# Stepwise swaps in a nanobody against a BetI-type repressor protein

The target is a BetI-type transcriptional repressor C-terminal domain-containing protein from Microbacterium.

Target sequence: MTTAADDVLQLGIVERNLDRRELVRMFSIVSAEATDPGHEAHDWLRQRYARVIADYAGAIAADRAAGRIDPPVGDDTALAALVITGWEGVQIRWLADDSDPVAAMSLLLSSALRPRAA

Starting nanobody, numbered sequentially rather than by an antibody scheme: EVQLVESGGGLVQTGGSLRLSCTASGSTDNIDVTGWYRQVPGTQYELVAGILPVGVTAYEDSVKGRFTISRDNAKNTLYLQMNSLKPEDTGMYYCAGFDYFRLRGSWGQGTQVTVSS

Predicted complex (target, then binder):
């Protein structure tokens, strides 16, 4: 079973060393423009977020039920939304200053999901 | 899962034109960005052109004005019109689709473009 952390952290892996910087930048621009309800991509963006958030919330719920994490927040959908929002932010920062998006996401994931201390 | 199939490559003389096609099949709901990459032997892959659902495009500087990326959503097909081809355009061209939130790429087997002088 893939954990929520594993799903997000795969974002740093490029199987053919394809440079994804330009594609990530293009998606970020569309996302900002599509926040306008009149934009032709608005409904596409809303549905895309809904699917992604639901998928990650399911992964968080499975990790919680298995005792792998102990998040301080009980709302798995809210946690998923936080993770996805944080991921978008770390990518934008990476584009701007070449920061390490994996290191930033690892901190967010450990803080928000709190791997079990056992 | 998405399957991508490229076509349209071949041998062409300098100054000639080619049109590459990439047809997607399977579940395309999670494909956020599509584009064409190329690899010149001994180099890294580079983005040649990319396109978003709303028609925003980006091009590598060396192909601007000569190449045009476009999409037919009804056919799930991505195109690359390549005009004024030069020998340095020679390479293997790959169609790629990208799931932004899982950083998973789908790409085809590639199609060879060879530009003779």

Every structure and every effect on binding described here is computed, and none is measured.

## Step 1: D99F and F101L

As a result of D99F and F101L, both in CDR3, predicted affinity decreases. In the starting binder, D99 forms a salt bridge with target R48, and F101 lies against target F27, R48, Y49, V52, I84 and E88. The variant cannot be placed reliably on the target. Losing either the charge pair or the aromatic ring could be responsible, and the starting design remains the current lead.

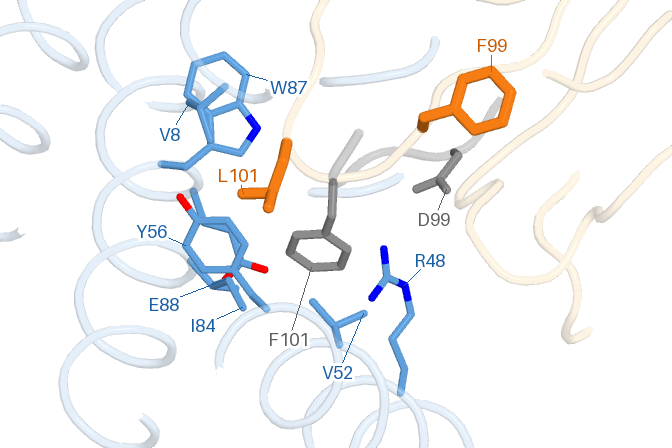
D99F and F101L near target R48, V52, Y56, I84, W87 and E88, with old side chains gray, new ones orange and target residues blue. Here and below, any dashes link polar atoms that lie close in one sampled model; the description keeps to bonds found in a majority of the models.

## Step 2: A96G and L103G

When A96G and L103G are put into CDR3, modelled affinity for the target rises. Binder position 96 has no stable target contact before or after. L103 rests against target R20 and W87, whereas G103 makes a backbone hydrogen bond to R20. Removing the bulky side chain may let the loop settle into that bond, although this step alone cannot divide the credit. Both swaps are carried forward.

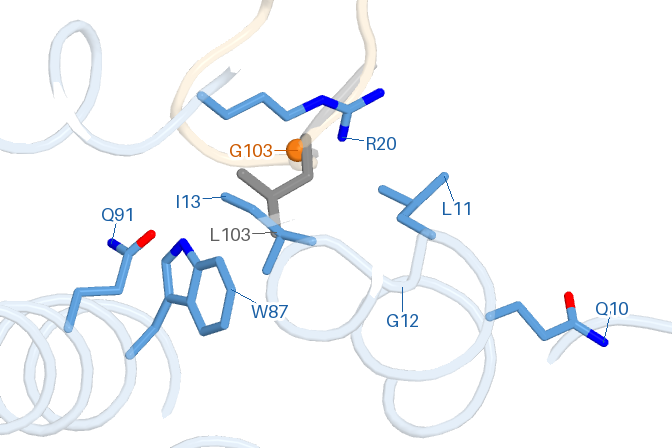
L103G with target L11, I13, R20, W87 and Q91.

## Step 3: R102F

There is reason to expect that R102F, in CDR3, makes binding to the target weaker. The arginine forms salt bridges with target D7 and D55, though it also sits near the like charge of target R48. Phenylalanine instead meets target L11 and V52, and binder F101 loses its backbone hydrogen bond to target Y56. The new nonpolar contact apparently does not repay the polar losses, so R102 stays.

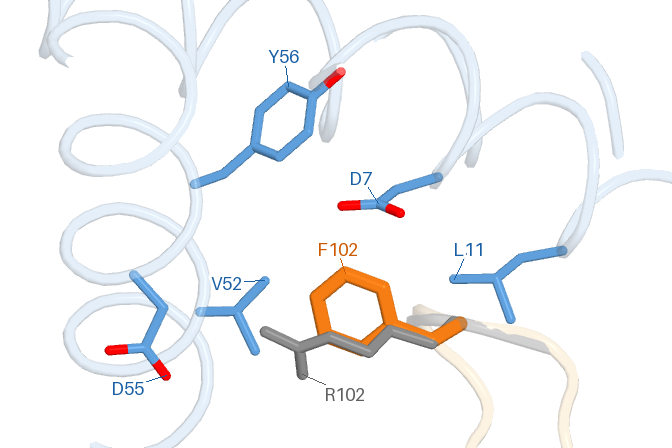
R102F with target D7, L11, V52, D55 and Y56.

## Step 4: G50Y

As a result of G50Y, in CDR2, computed affinity decreases. The glycine only grazes target M26, while tyrosine presses against it and binder L52 gains contact with target F27. These added contacts do not explain the decline, though a large ring may be hard to accommodate here. The current lead keeps G50.

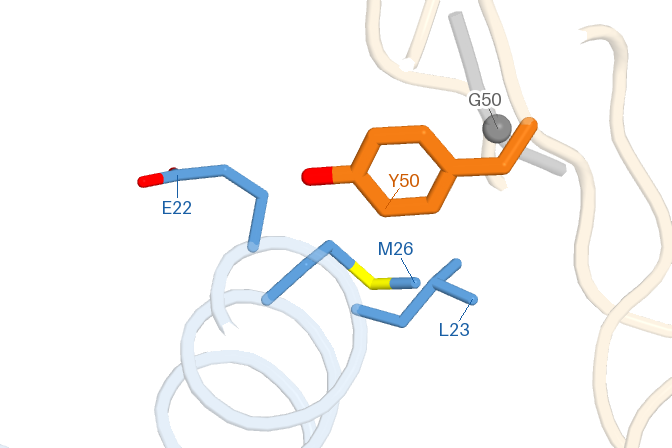
G50Y with target E22, L23 and M26.

## Step 5: D32E and G103D

With D32E in CDR1 and G103D in CDR3, predicted affinity for the target falls. Binder E32 keeps the salt bridge to target R48 and adds another to R51, but gives up contact with W44. Binder D103 replaces the backbone hydrogen bond to target R20 with salt bridges to R16 and R20.

The binder also shifts, separating its V33 and L47 from target L23 and E22, respectively, and bringing its D61 near the like charge of E22. The new charge pairs may come at the expense of the wider fit. Neither swap can be blamed alone, and neither is kept.

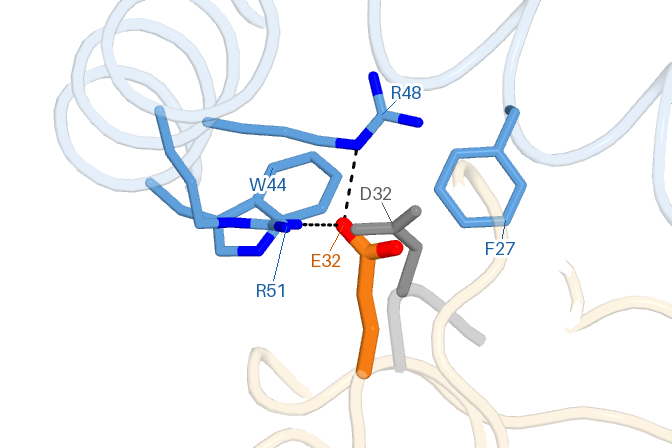
D32E with target F27, W44, R48 and R51.

## Step 6: G103L

G103L is expected to make binding weaker. The restored CDR3 leucine contacts target L11 and W87, but the backbone hydrogen bond to target R20 disappears, as does the contact between binder V56 and target E40. Because binder G96 is still present, this comparison isolates position 103 and suggests that removing leucine contributes to the gain in step 2. The current lead is unchanged.

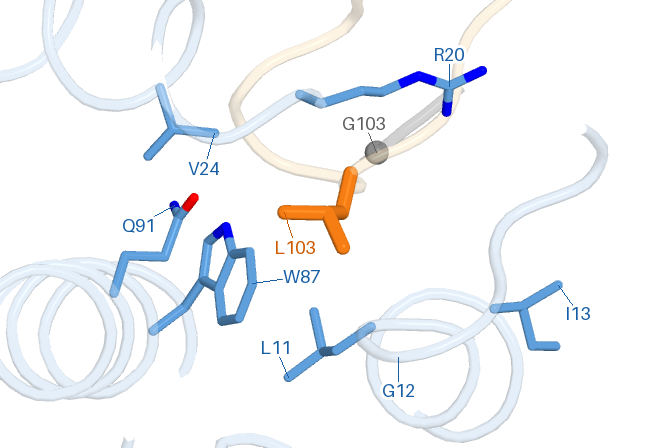
G103L with target L11, I13, R20, V24 and W87.

## Step 7: G103S

As a result of G103S, predicted affinity increases. Serine hydrogen-bonds to target R20, as the glycine backbone does, and also touches target L11. Nearby, binder F101 gains contact with target E88 and a backbone hydrogen bond to target W87. A small polar side chain seems to suit this site because it adds packing while preserving a link to R20. S103 joins the current lead.

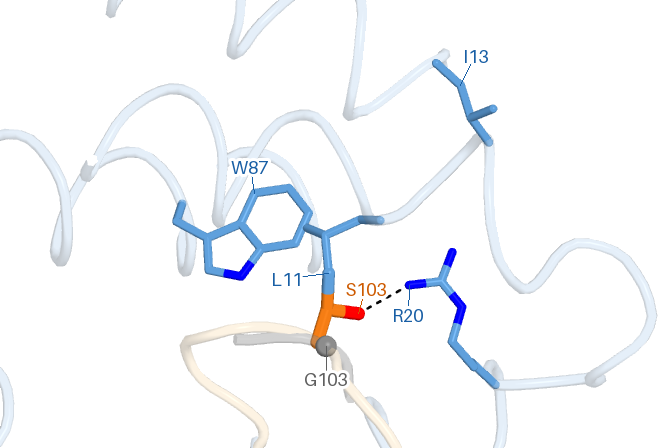
G103S with target L11, I13, R20 and W87.

## Step 8: Y100F

When Y100F is put into CDR3, modelled affinity falls. Either ring lies against target V24, F27, E88 and Q91, and the backbone hydrogen bond to target W87 persists. Phenylalanine, however, lacks the hydroxyl and loses the hydrogen bond to Q91, which is the likely cause. Y100 is retained.

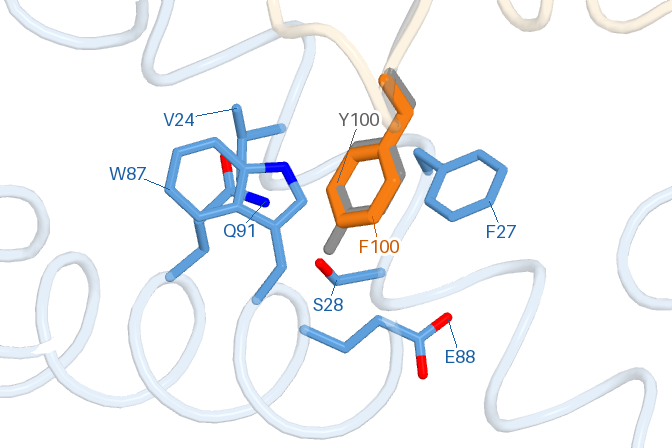
Y100F with target V24, F27, W87, E88 and Q91.

## Step 9: L52Y

There is reason to expect that L52Y, in CDR2, weakens binding. Leucine fits against a hydrophobic patch formed by target M26, V30 and W44. Tyrosine keeps M26 and reaches F27 but leaves V30 and W44. Binder V54 also loses target W44, and binder R102 loses its salt bridge to target D7. The longer, more polar side chain appears to match the patch less well, and the swap is dropped.

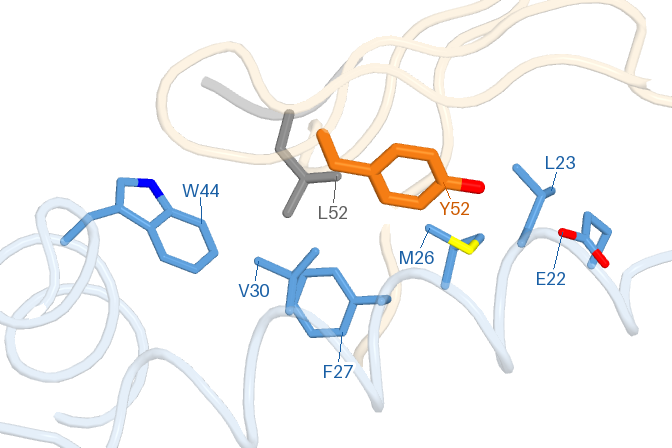
L52Y with target M26, F27, V30 and W44.

## Step 10: F98L

As a result of F98L, in CDR3, computed affinity increases. Leucine retains the phenylalanine's contacts with target R20 and L23 and adds V24. Binder V33 and Y45 regain target F27 and L18, respectively, and binder Y37 hydrogen-bonds to the backbone of target D19, although binder F101 loses its backbone bond to target W87. The smaller hydrophobic side chain may let this face of the nanobody sit more snugly on the target helix. L98 is carried forward.

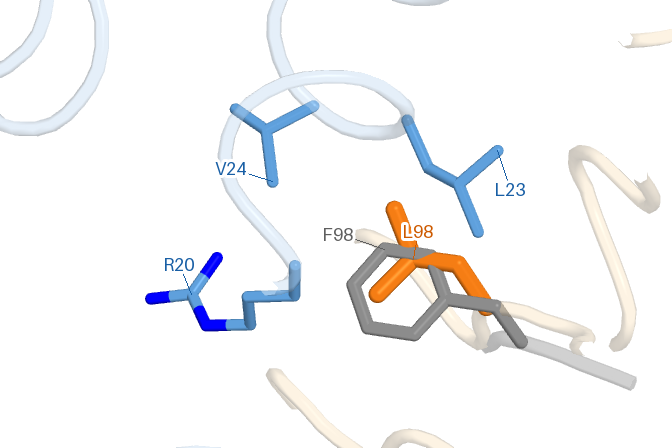
F98L with target R20, L23 and V24.

## Step 11: F101N

When F101N is put into the binder, predicted affinity falls sharply. This CDR3 phenylalanine nestles among target F27, R48, Y49, V52, I84 and E88, whereas asparagine merely brushes target I13. The binder moves, breaking the hydrogen bonds from its N30 to target R48 and from its Y37 to target D19. The ring probably acts as an anchor that a small amide cannot replace, and F101 stays.

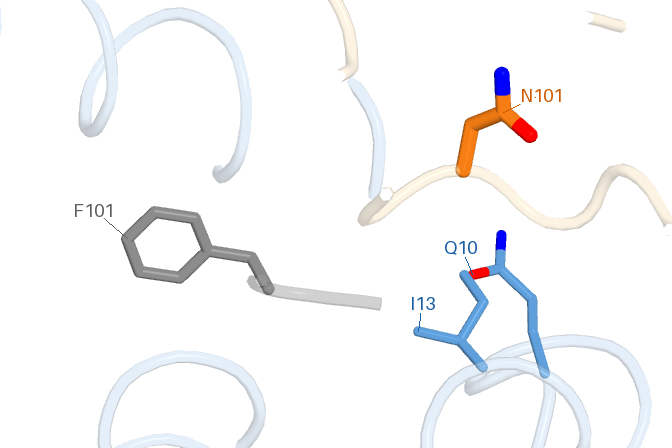
F101N with target Q10 and I13, the old binder superimposed on the new pose.

## Step 12: L98D

L98D is expected to make binding much weaker. The CDR3 leucine sits against target R20, L23 and V24, but the aspartate variant has no dependable placement from which to read contacts. Burying a charge beside L23 and V24 is plausibly costly, even with R20 nearby. The current lead keeps L98.

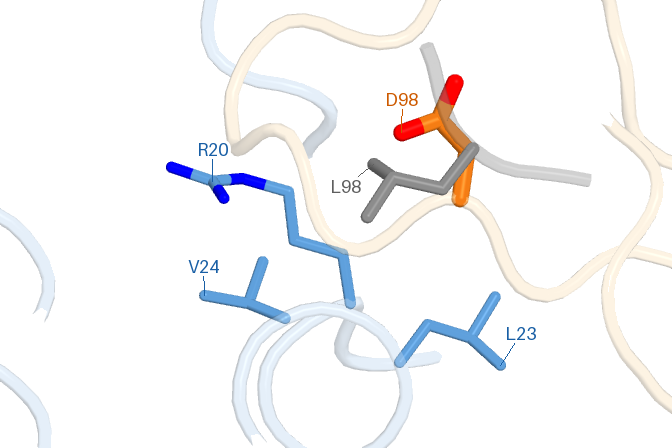
L98D with target R20, L23 and V24, the variant superimposed on the earlier design's pose.

## Step 13: T34P and G50V

As a result of T34P in CDR1 and G50V in CDR2, modelled affinity decreases greatly. Binder T34 and G50 only skim target L23 and M26, respectively, and the variant's position is uncertain, so contacts do not explain the loss. Proline might distort the backbone, or branched valine might crowd its neighbors. The effects cannot be separated, and both swaps are discarded.

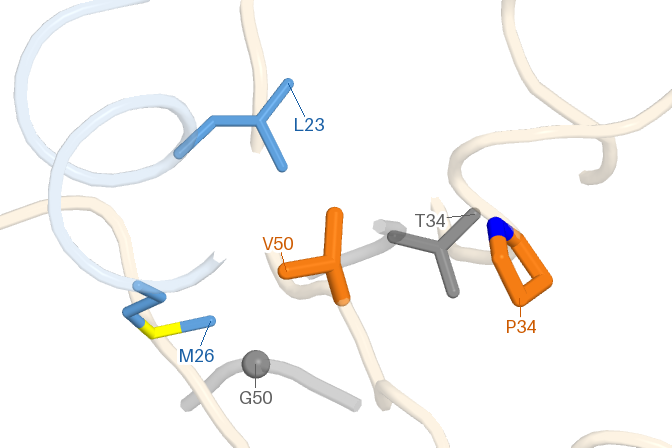
T34P and G50V with target L23 and M26.

## Step 14: D99Y

With D99Y in CDR3, predicted affinity for the target falls steeply. The salt bridge to target R48 is lost, and tyrosine makes only glancing contact with target I13, N17 and R20. The binder shifts and finds new contacts, but its N30 and Y37 lose their hydrogen bonds to target R48 and D19. Consistent with step 1, the small acidic residue seems to help hold the binder in register. D99 is retained.

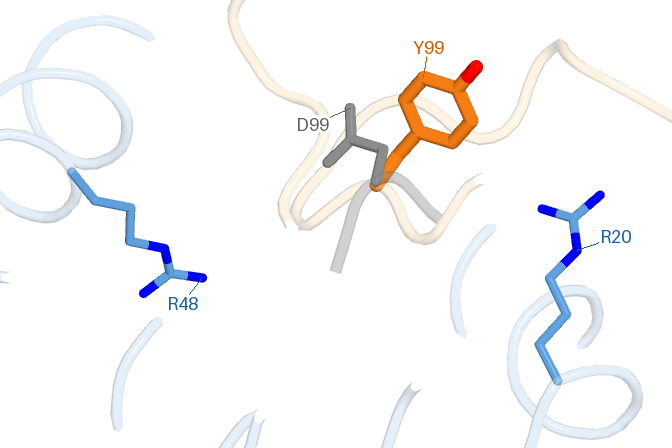
D99Y with target R20 and R48.

## Step 15: Y100G

There is reason to expect that Y100G makes binding far weaker. This CDR3 position loses its packing against target V24, F27, E88 and Q91 and its hydrogen bonds to W87 and Q91. In the displaced binder, glycine scarcely reaches target I13, and the hydrogen bonds of binder N30 and Y37 break. The milder loss with Y100F suggests that the ring matters in addition to the hydroxyl. The current lead is unchanged.

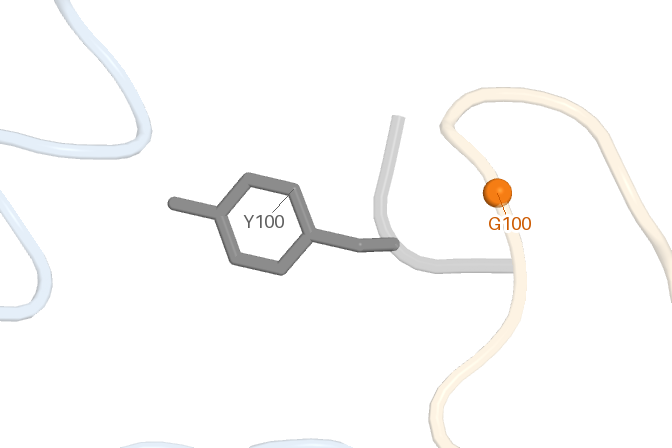
Y100G, with the old binder superimposed on the new pose and no target residue near enough to draw.

## Step 16: G50S

With G50S, computed affinity holds at about the same level. Glycine at this CDR2 position lightly touches target M26, and serine makes similarly faint contact with target L23 and M26. Binder Y94 loses contact with target L18. A small side chain appears tolerable but offers no clear benefit, so the swap is not adopted.

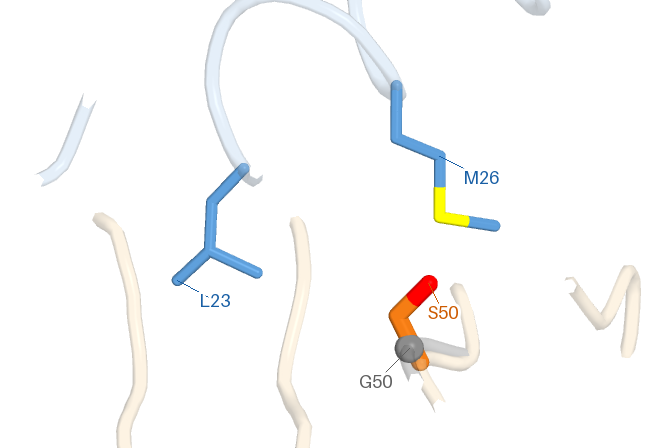
G50S with target L23 and M26.

## The design with A96G, F98L and L103S

The best design overall carries A96G, F98L and L103S, the last reached by way of glycine. It is predicted to bind far better than the starting nanobody, with moderate confidence in the modelled interface.

Final sequence: EVQLVESGGGLVQTGGSLRLSCTASGSTDNIDVTGWYRQVPGTQYELVAGILPVGVTAYEDSVKGRFTISRDNAKNTLYLQMNSLKPEDTGMYYCGGLDYFRSRGSWGQGTQVTVSS

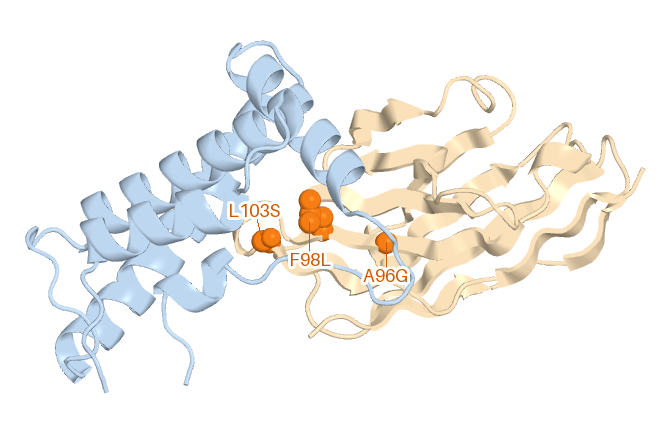
The whole final complex, with the target pale blue, the binder pale orange and the side chains that differ from the start as orange spheres.

## What the target wants from a binder

The predictions favor an interface centered on binder CDR3. Position 98 prefers a compact hydrophobic side chain against target L23 and V24, and position 99 an aspartate paired with target R48. Binder Y100 supplies both a ring and a hydroxyl for target Q91, while F101 fills the site around target F27, Y49, V52 and I84. Arginine is favored over phenylalanine at 102, and position 103 prefers a small residue that hydrogen-bonds to target R20, serine being the best tried. No separate benefit is established for G96.

Outside CDR3, the models favor leucine at binder position 52 against target M26, V30 and W44, and glycine or serine at 50. They disfavor bulk at 50 or 103, an acidic residue at 98, an aromatic residue at 99 and removal of the rings at 100 or 101. Added contacts or salt bridges bring no predicted gain in the variants where the binder shifts out of this arrangement.